# Nanobody replacements at the GABARAPL1 interface

The target is gamma-aminobutyric acid receptor-associated protein-like 1 (GABARAPL1) from Osteoglossocephalai.

Target sequence: MSSQYQRSVPVEVRRAEGERVRAKHPDKIPIIVERAQRSRAPELDKKKYLVPSDLTVGQLCFLIRQRVSLRPEEALFFFVNNSLPPSSSPLSAVYEEHHEEDLFLYMTYSNESVYGA

Starting nanobody, numbered sequentially along the chain: EVQLVESGGGVVQPGGSLRLSCAASGFTGRIVIMYWYRQAAGIERELIASIVGRVLKEYVDSVKGRFTISRDNSENTMYLQMNSLRAEDTGLYYCTALGLSDTPTWIVISYRYWGQGTLVTVSS

All structures and binding outcomes here are computer predictions, not measurements.

## CDR3 and its neighboring loops

Q: The mutant with p.Val32Ala, p.Leu98Ile, p.Pro104Leu and p.Val108Ala is predicted to bind about as well as the starting template. True or false?

A: False; predicted binding is far worse. Binder positions 32, 98 and 108 now only graze target Leu63, Pro52 and Leu50, respectively, while 104 stays peripheral. Lost hydrophobic packing is plausibly responsible, though no replacement is isolated.

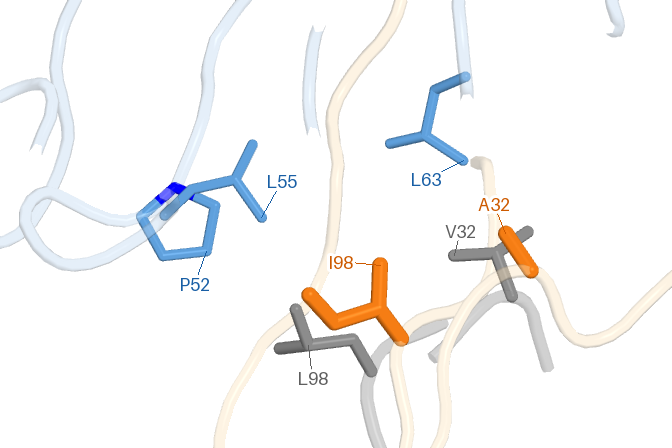
Replacements p.Leu98Ile and p.Val32Ala, old side chains gray and new orange, with target Pro52, Leu55 and Leu63 in blue. Dashes in these pictures mark polar contacts in a single prediction; the description keeps to bonds found in a majority of the models.

Q: What is the predicted outcome of p.Gly53Trp, p.Pro104Trp, p.Trp106Ile and p.Ser110Tyr?

A: A large reduction in modelled binding. Template Trp106 nestles among target Glu17, Val21, Pro30, Lys48, Tyr49, Leu50 and Phe104, hydrogen-bonding to Glu17; the other replaced residues make little contact. Isoleucine may underfill this pocket, but the mutant cannot be placed reliably.

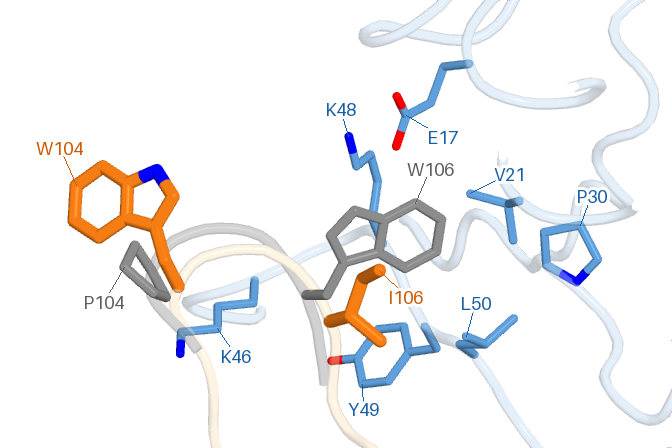
Replacements p.Trp106Ile and p.Pro104Trp near target Glu17, Val21, Lys46 and Leu50.

Q: Do p.Tyr35Pro and p.Ile107Asp weaken the interaction?

A: Yes, the predicted interaction weakens. Binder Asp107 keeps contact with target Lys46 and Lys48 but loses isoleucine's packing against Tyr49 and Arg67 and its backbone hydrogen bond to Leu50. Aspartate probably suits this surface poorly, and binder Pro35 may strain the fold.

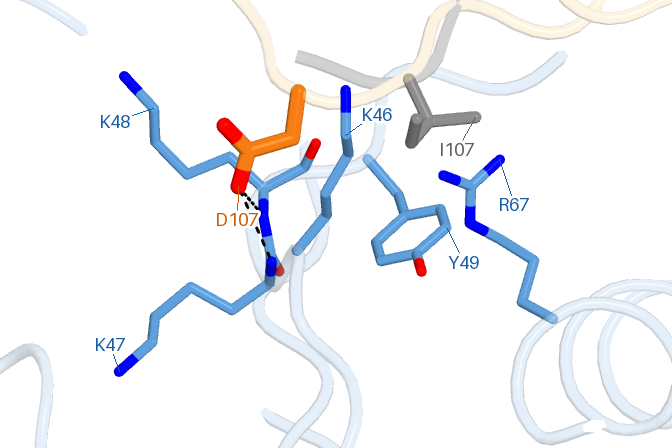
Replacement p.Ile107Asp near target Lys46, Tyr49 and Arg67.

Q: Are p.Leu56Asn and p.Val108Phe likely to make the binder stickier?

A: No, it is predicted to be less sticky. Binder position 56 keeps target Phe62 but loses Gln59, while 108 still rests on target Leu50. New contacts from binder Ile33 and Ile109 apparently fail to compensate. The starting design remains the template.

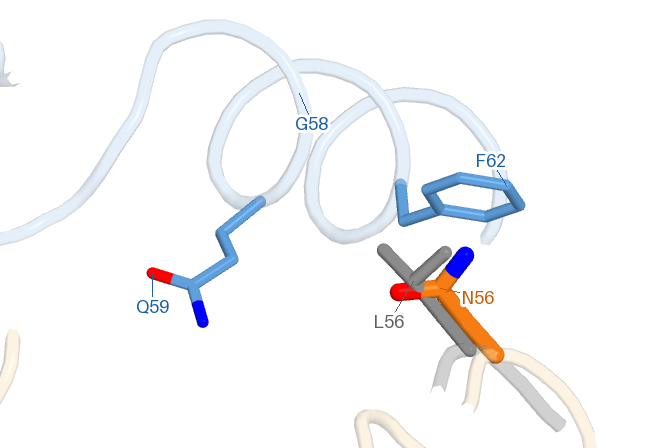
Replacement p.Leu56Asn beside target Gly58, Gln59 and Phe62.

## The target strand around Lys48 and nearby Arg67

Q: The p.Ile107Val, p.Tyr111Glu mutant and the template are predicted to bind about equally. True or false?

A: False; predicted binding improves, and this mutant becomes the template. Binder Val107 preserves isoleucine's contacts, position 111 shifts from brushing target Asp54 to brushing Lys28, and binder Ile109 gains a backbone hydrogen bond to that lysine. The bond may help, although the preceding mutant also has it.

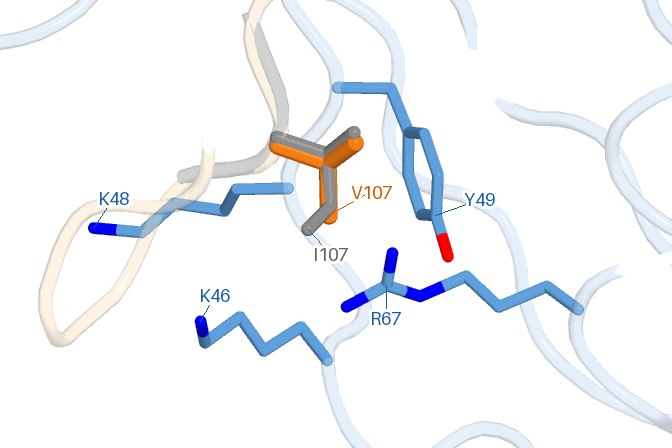
Replacement p.Ile107Val among target Lys46, Lys48, Tyr49 and Arg67.

Q: What is the binding outcome of p.Leu56Ile and p.Asp102Tyr?

A: A large predicted reduction. Binder position 56 still meets target Phe62, but 102 trades salt bridges with target Lys46 and Arg67 for packing and a hydrogen bond. The new bond to target Lys28 also disappears. The basic pair probably prefers a negative partner.

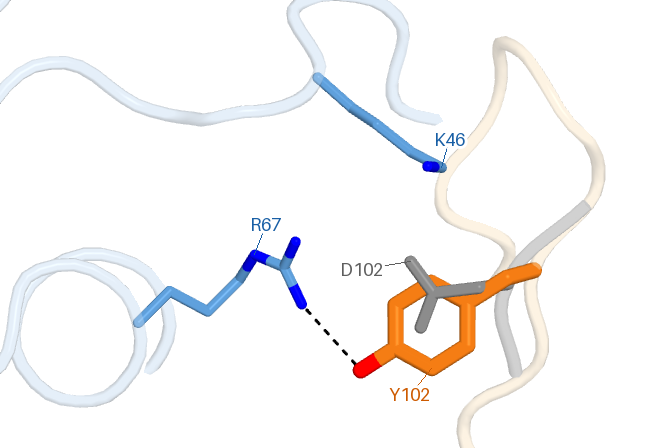
Replacement p.Asp102Tyr with target Lys46 and Arg67.

Q: Do p.Val52Leu and p.Trp106Phe weaken the interaction?

A: Yes, modelled binding weakens. Binder Phe106 loses target Pro30 and, lacking the indole nitrogen, the hydrogen bond to Glu17. Binder Leu52 loses target Leu63, and binder Asp102 its bridge to target Lys46, so the smaller ring may be only partly responsible.

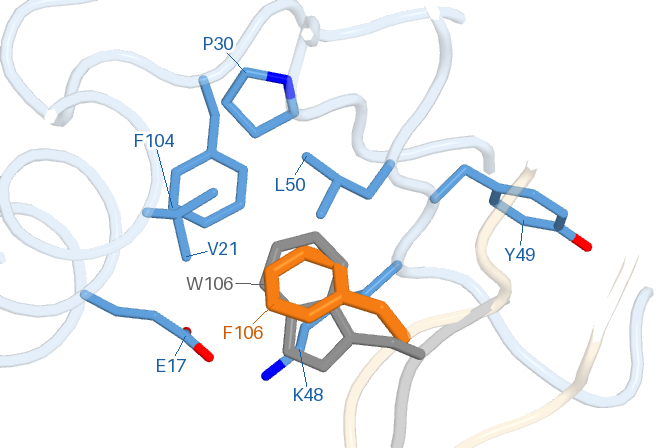
Replacement p.Trp106Phe among target Glu17, Pro30, Leu50 and Phe104.

Q: Are p.Leu56Met and p.Val107Glu likely to make the binder stickier?

A: No, it is expected to be far less sticky. Binder Met56 adds contact with target Gly58. Binder Glu107 loses packing against target Lys46 and bridges to Arg67, while binder Asp102 loses its own bridge to that arginine. The two carboxylates may compete.

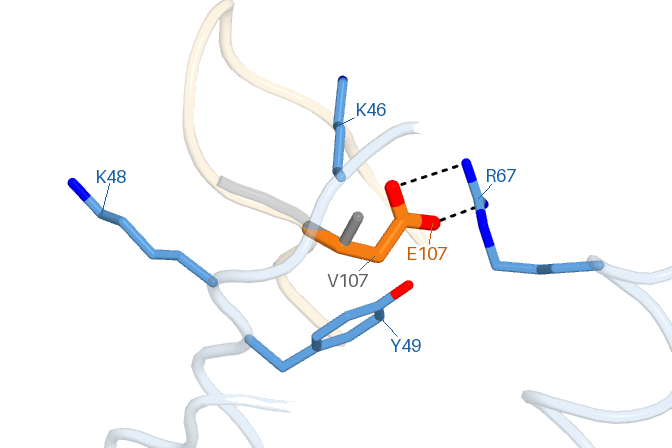
Replacement p.Val107Glu near target Lys46, Tyr49 and Arg67.

## Around target Pro52 and Asp54

Q: The p.Leu98Arg, p.Thr105Asp mutant matches the template in predicted binding. True or false?

A: False; it is predicted to bind better and becomes the template. Binder Arg98 retains leucine's packing against target Pro52 and adds a salt bridge to Asp54, while binder position 105 stays peripheral. Arginine's aliphatic stem and charged tip plausibly suit this mixed patch.

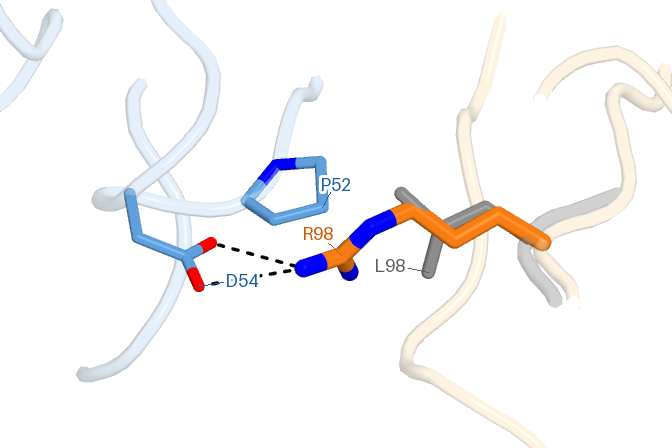
Replacement p.Leu98Arg beside target Pro52 and Asp54.

Q: What happens to binding with p.Arg98Asn and p.Ile109Val?

A: No meaningful shift is predicted, so the template stays. Binder Val109 keeps isoleucine's contacts, whereas Asn98 loses the bridge to target Asp54 and most contact with Pro52. Possibly in compensation, binder Ile33 gains target Leu55, and binder Glu111 escapes the like-charged target Asp27.

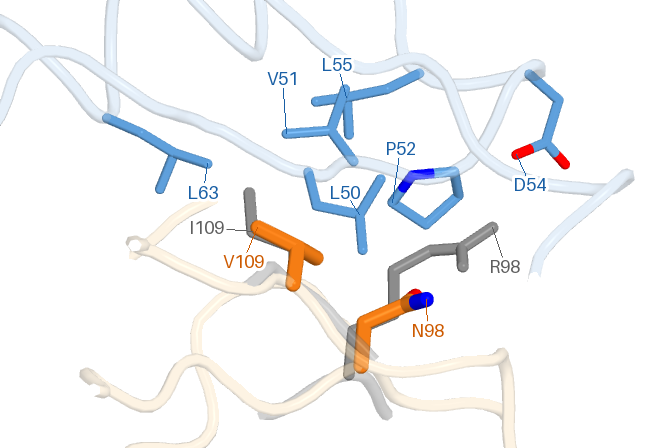
Replacements p.Ile109Val and p.Arg98Asn near target Val51, Pro52 and Asp54.

Q: Do p.Arg30Leu, p.Thr103Tyr, p.Trp106Asp and p.Arg112Tyr weaken the interaction?

A: Yes, the predicted interaction weakens greatly. Binder Asp106 retains only target Lys48, and the vacated hydrophobic pocket is probably costly. Binder position 30 also loses its hydrogen bond to target Gln66, and 112 swaps its salt bridge with target Asp54 for a hydrogen bond. Binder position 103 keeps its backbone bond.

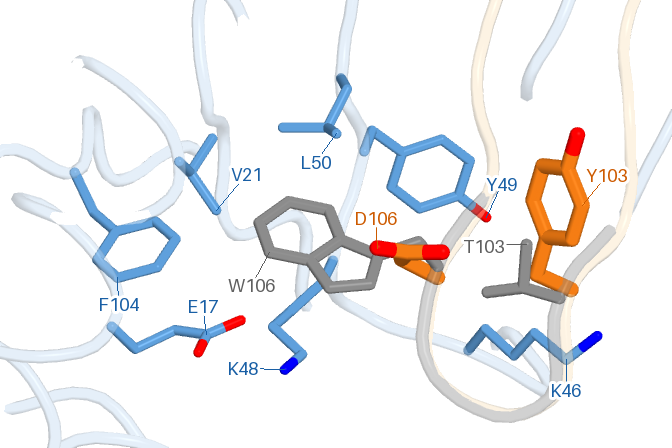
Replacements p.Trp106Asp and p.Thr103Tyr near target Glu17, Lys46 and Lys48.

## The target helix around Phe62 and Leu63

Q: Are p.Ile33Val, p.Gly53Leu, p.Val55Glu and p.Leu100Met likely to make the binder stickier?

A: Yes, this mutant is predicted to be stickier and becomes the template. Where glycine hardly reaches, binder Leu53 covers target Phe62, Leu63 and Gln66, and binder Met100 also engages that leucine. Binder positions 33 and 55 change their contacts little. The added hydrophobic packing plausibly outweighs binder Arg30's lost hydrogen bond.

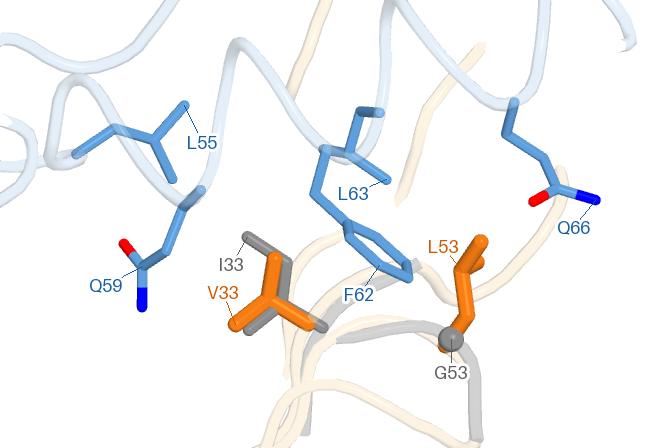
Replacements p.Gly53Leu and p.Ile33Val near target Phe62, Leu63 and Gln66.

## The CDR3 strand and its flanks

Q: Predicted binding is about the same after p.Asp105Ala and p.Val108Ala. True or false?

A: True; predicted binding is similar, and the template stays. Binder Asp105 only skims target Lys46 and Lys48, as binder Val108 does target Lys28 and Leu50, so alanine presumably removes little of value.

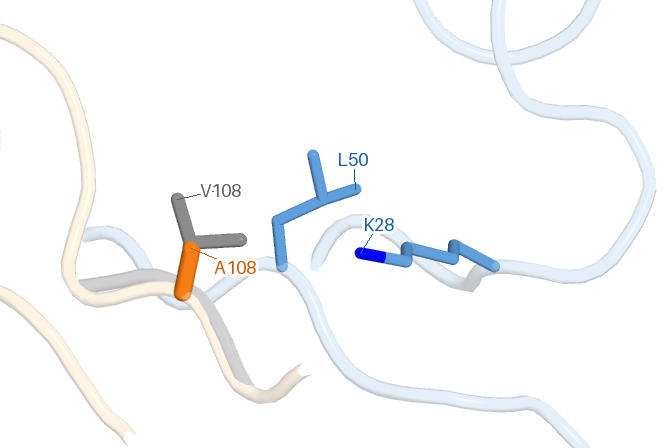
Replacement p.Val108Ala beside target Lys28 and Leu50.

Q: What is the outcome of p.Leu56Thr and p.Ile109Leu?

A: A large reduction in computed binding. Binder Thr56 nearly lets go of target Phe62, while binder Leu109 keeps isoleucine's contacts and adds target Leu55. Lost helix packing or leucine's different branching could matter, but the contacts hardly explain such a drop.

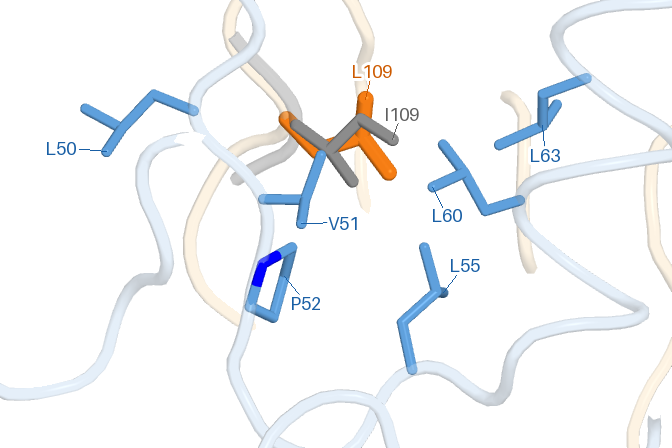
Replacement p.Ile109Leu among target Val51, Pro52 and Leu55.

Q: Do p.Glu55Met, p.Trp106Gln, p.Val107Thr and p.Ser110Lys weaken the interaction?

A: Yes, predicted binding weakens. Binder Gln106 holds only target Lys48, and binder Thr107 gives up packing against target Lys46 and Arg67 while hydrogen-bonding to the latter. Binder positions 55 and 110 keep their contacts. A new bridge from binder Asp105 to target Lys48 may cushion the loss.

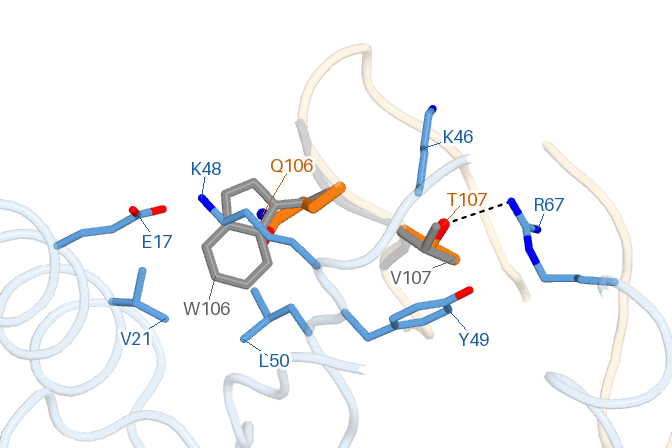
Replacements p.Trp106Gln and p.Val107Thr near target Lys48, Tyr49 and Arg67.

Q: Are p.Asp102Ser and p.Ile109Asn likely to make the binder stickier?

A: No, it is predicted to be far less sticky. Binder Ser102 forfeits the salt bridges to target Lys46 and Arg67. Binder Asn109 keeps isoleucine's contacts but sets a polar amide against nonpolar target Val51 and Pro52. Either could be costly.

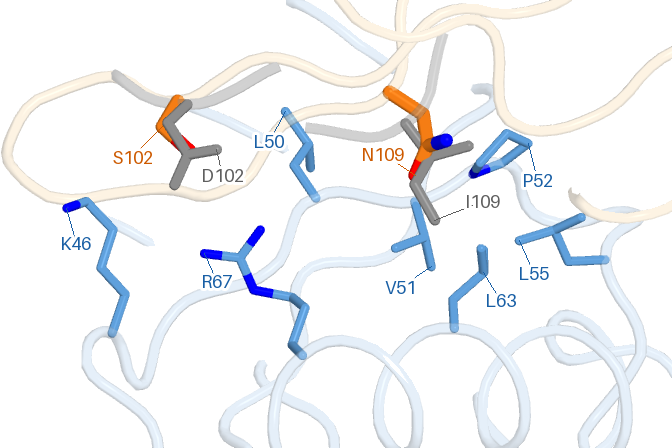
Replacements p.Ile109Asn and p.Asp102Ser near target Lys46, Val51, Pro52 and Arg67.

Q: The p.Asp105Pro, p.Trp106Tyr, p.Val107Pro, p.Arg112Pro mutant is predicted to bind much like the template. True or false?

A: False; modelled binding is worse. Binder Tyr106 reaches only target Lys48, Tyr49 and Leu50. Binder Pro107, lacking an amide hydrogen, loses the backbone bond to target Lys48. Binder positions 105 and 112 disengage, removing a salt bridge to target Asp54. These losses probably combine.

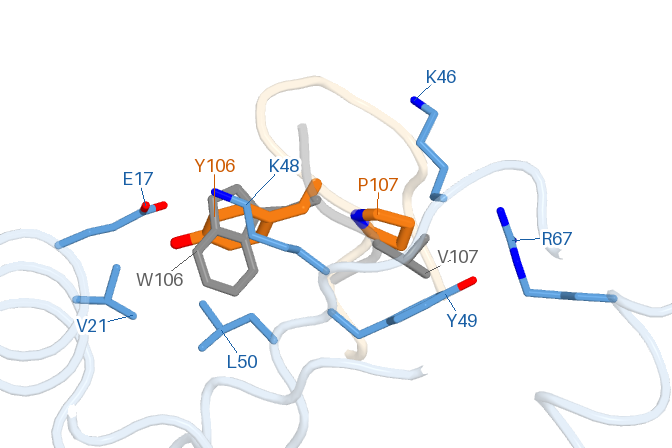
Replacements p.Trp106Tyr and p.Val107Pro near target Lys48, Tyr49 and Leu50.

Q: What is the binding outcome of p.Glu55Val and p.Val107Ile?

A: No meaningful predicted shift; the template stays. Both starting residues return with contacts unchanged, suggesting that the earlier gains owe more to the replacements that accompanied those at binder positions 55 and 107.

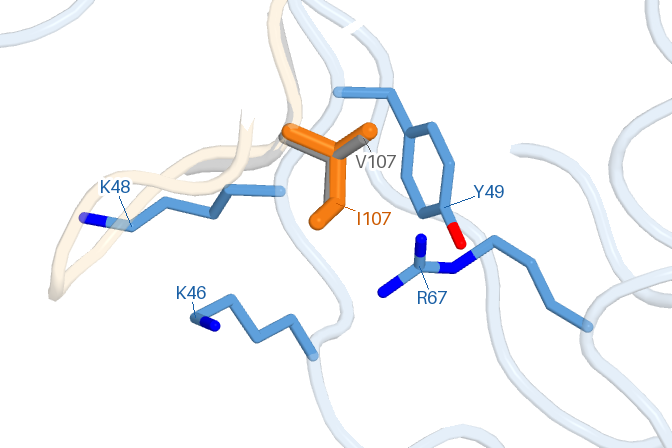
Replacement p.Val107Ile among target Lys46, Tyr49 and Arg67.

## The whole interface

The best design, predicted to bind far better than the start and with a confidently modelled interface, carries p.Ile33Val, p.Gly53Leu, p.Val55Glu, p.Leu98Arg, p.Leu100Met, p.Thr105Asp, p.Ile107Val and p.Tyr111Glu.

Final sequence: EVQLVESGGGVVQPGGSLRLSCAASGFTGRIVVMYWYRQAAGIERELIASIVLRELKEYVDSVKGRFTISRDNSENTMYLQMNSLRAEDTGLYYCTARGMSDTPDWVVISERYWGQGTLVTVSS

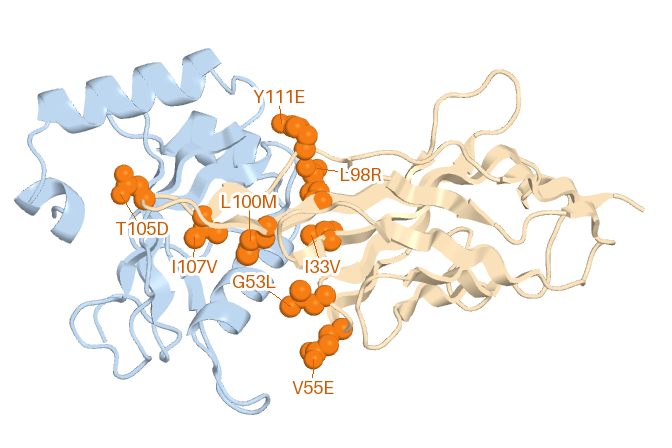
The final complex, target pale blue and binder pale orange, with side chains that differ from the start as orange spheres.

Because every mutant combines replacements, preferences at single positions are inferences. In the binder's CDR3, the predictions favor tryptophan at 106 to fill the pocket, and valine or isoleucine at 107 and 109, whose backbones pair with target Lys48 and Leu50. They also favor binder Asp102 facing target Lys46 and Arg67.

Against the target's Phe62 and Leu63 helix, they favor hydrophobic cover from binder Val32, Val52, Leu53, Leu56 and Met100. Binder Arg98 and Arg112 complement target Asp54, although the bridge from 98 appears dispensable. Binder position 55 tolerates valine or glutamate, and 105 and 108 tolerate alanine.

The predictions argue against shrinking binder Trp106, neutralizing Asp102, replacing Leu56, placing an acid or proline at 107, or placing leucine or asparagine at 109.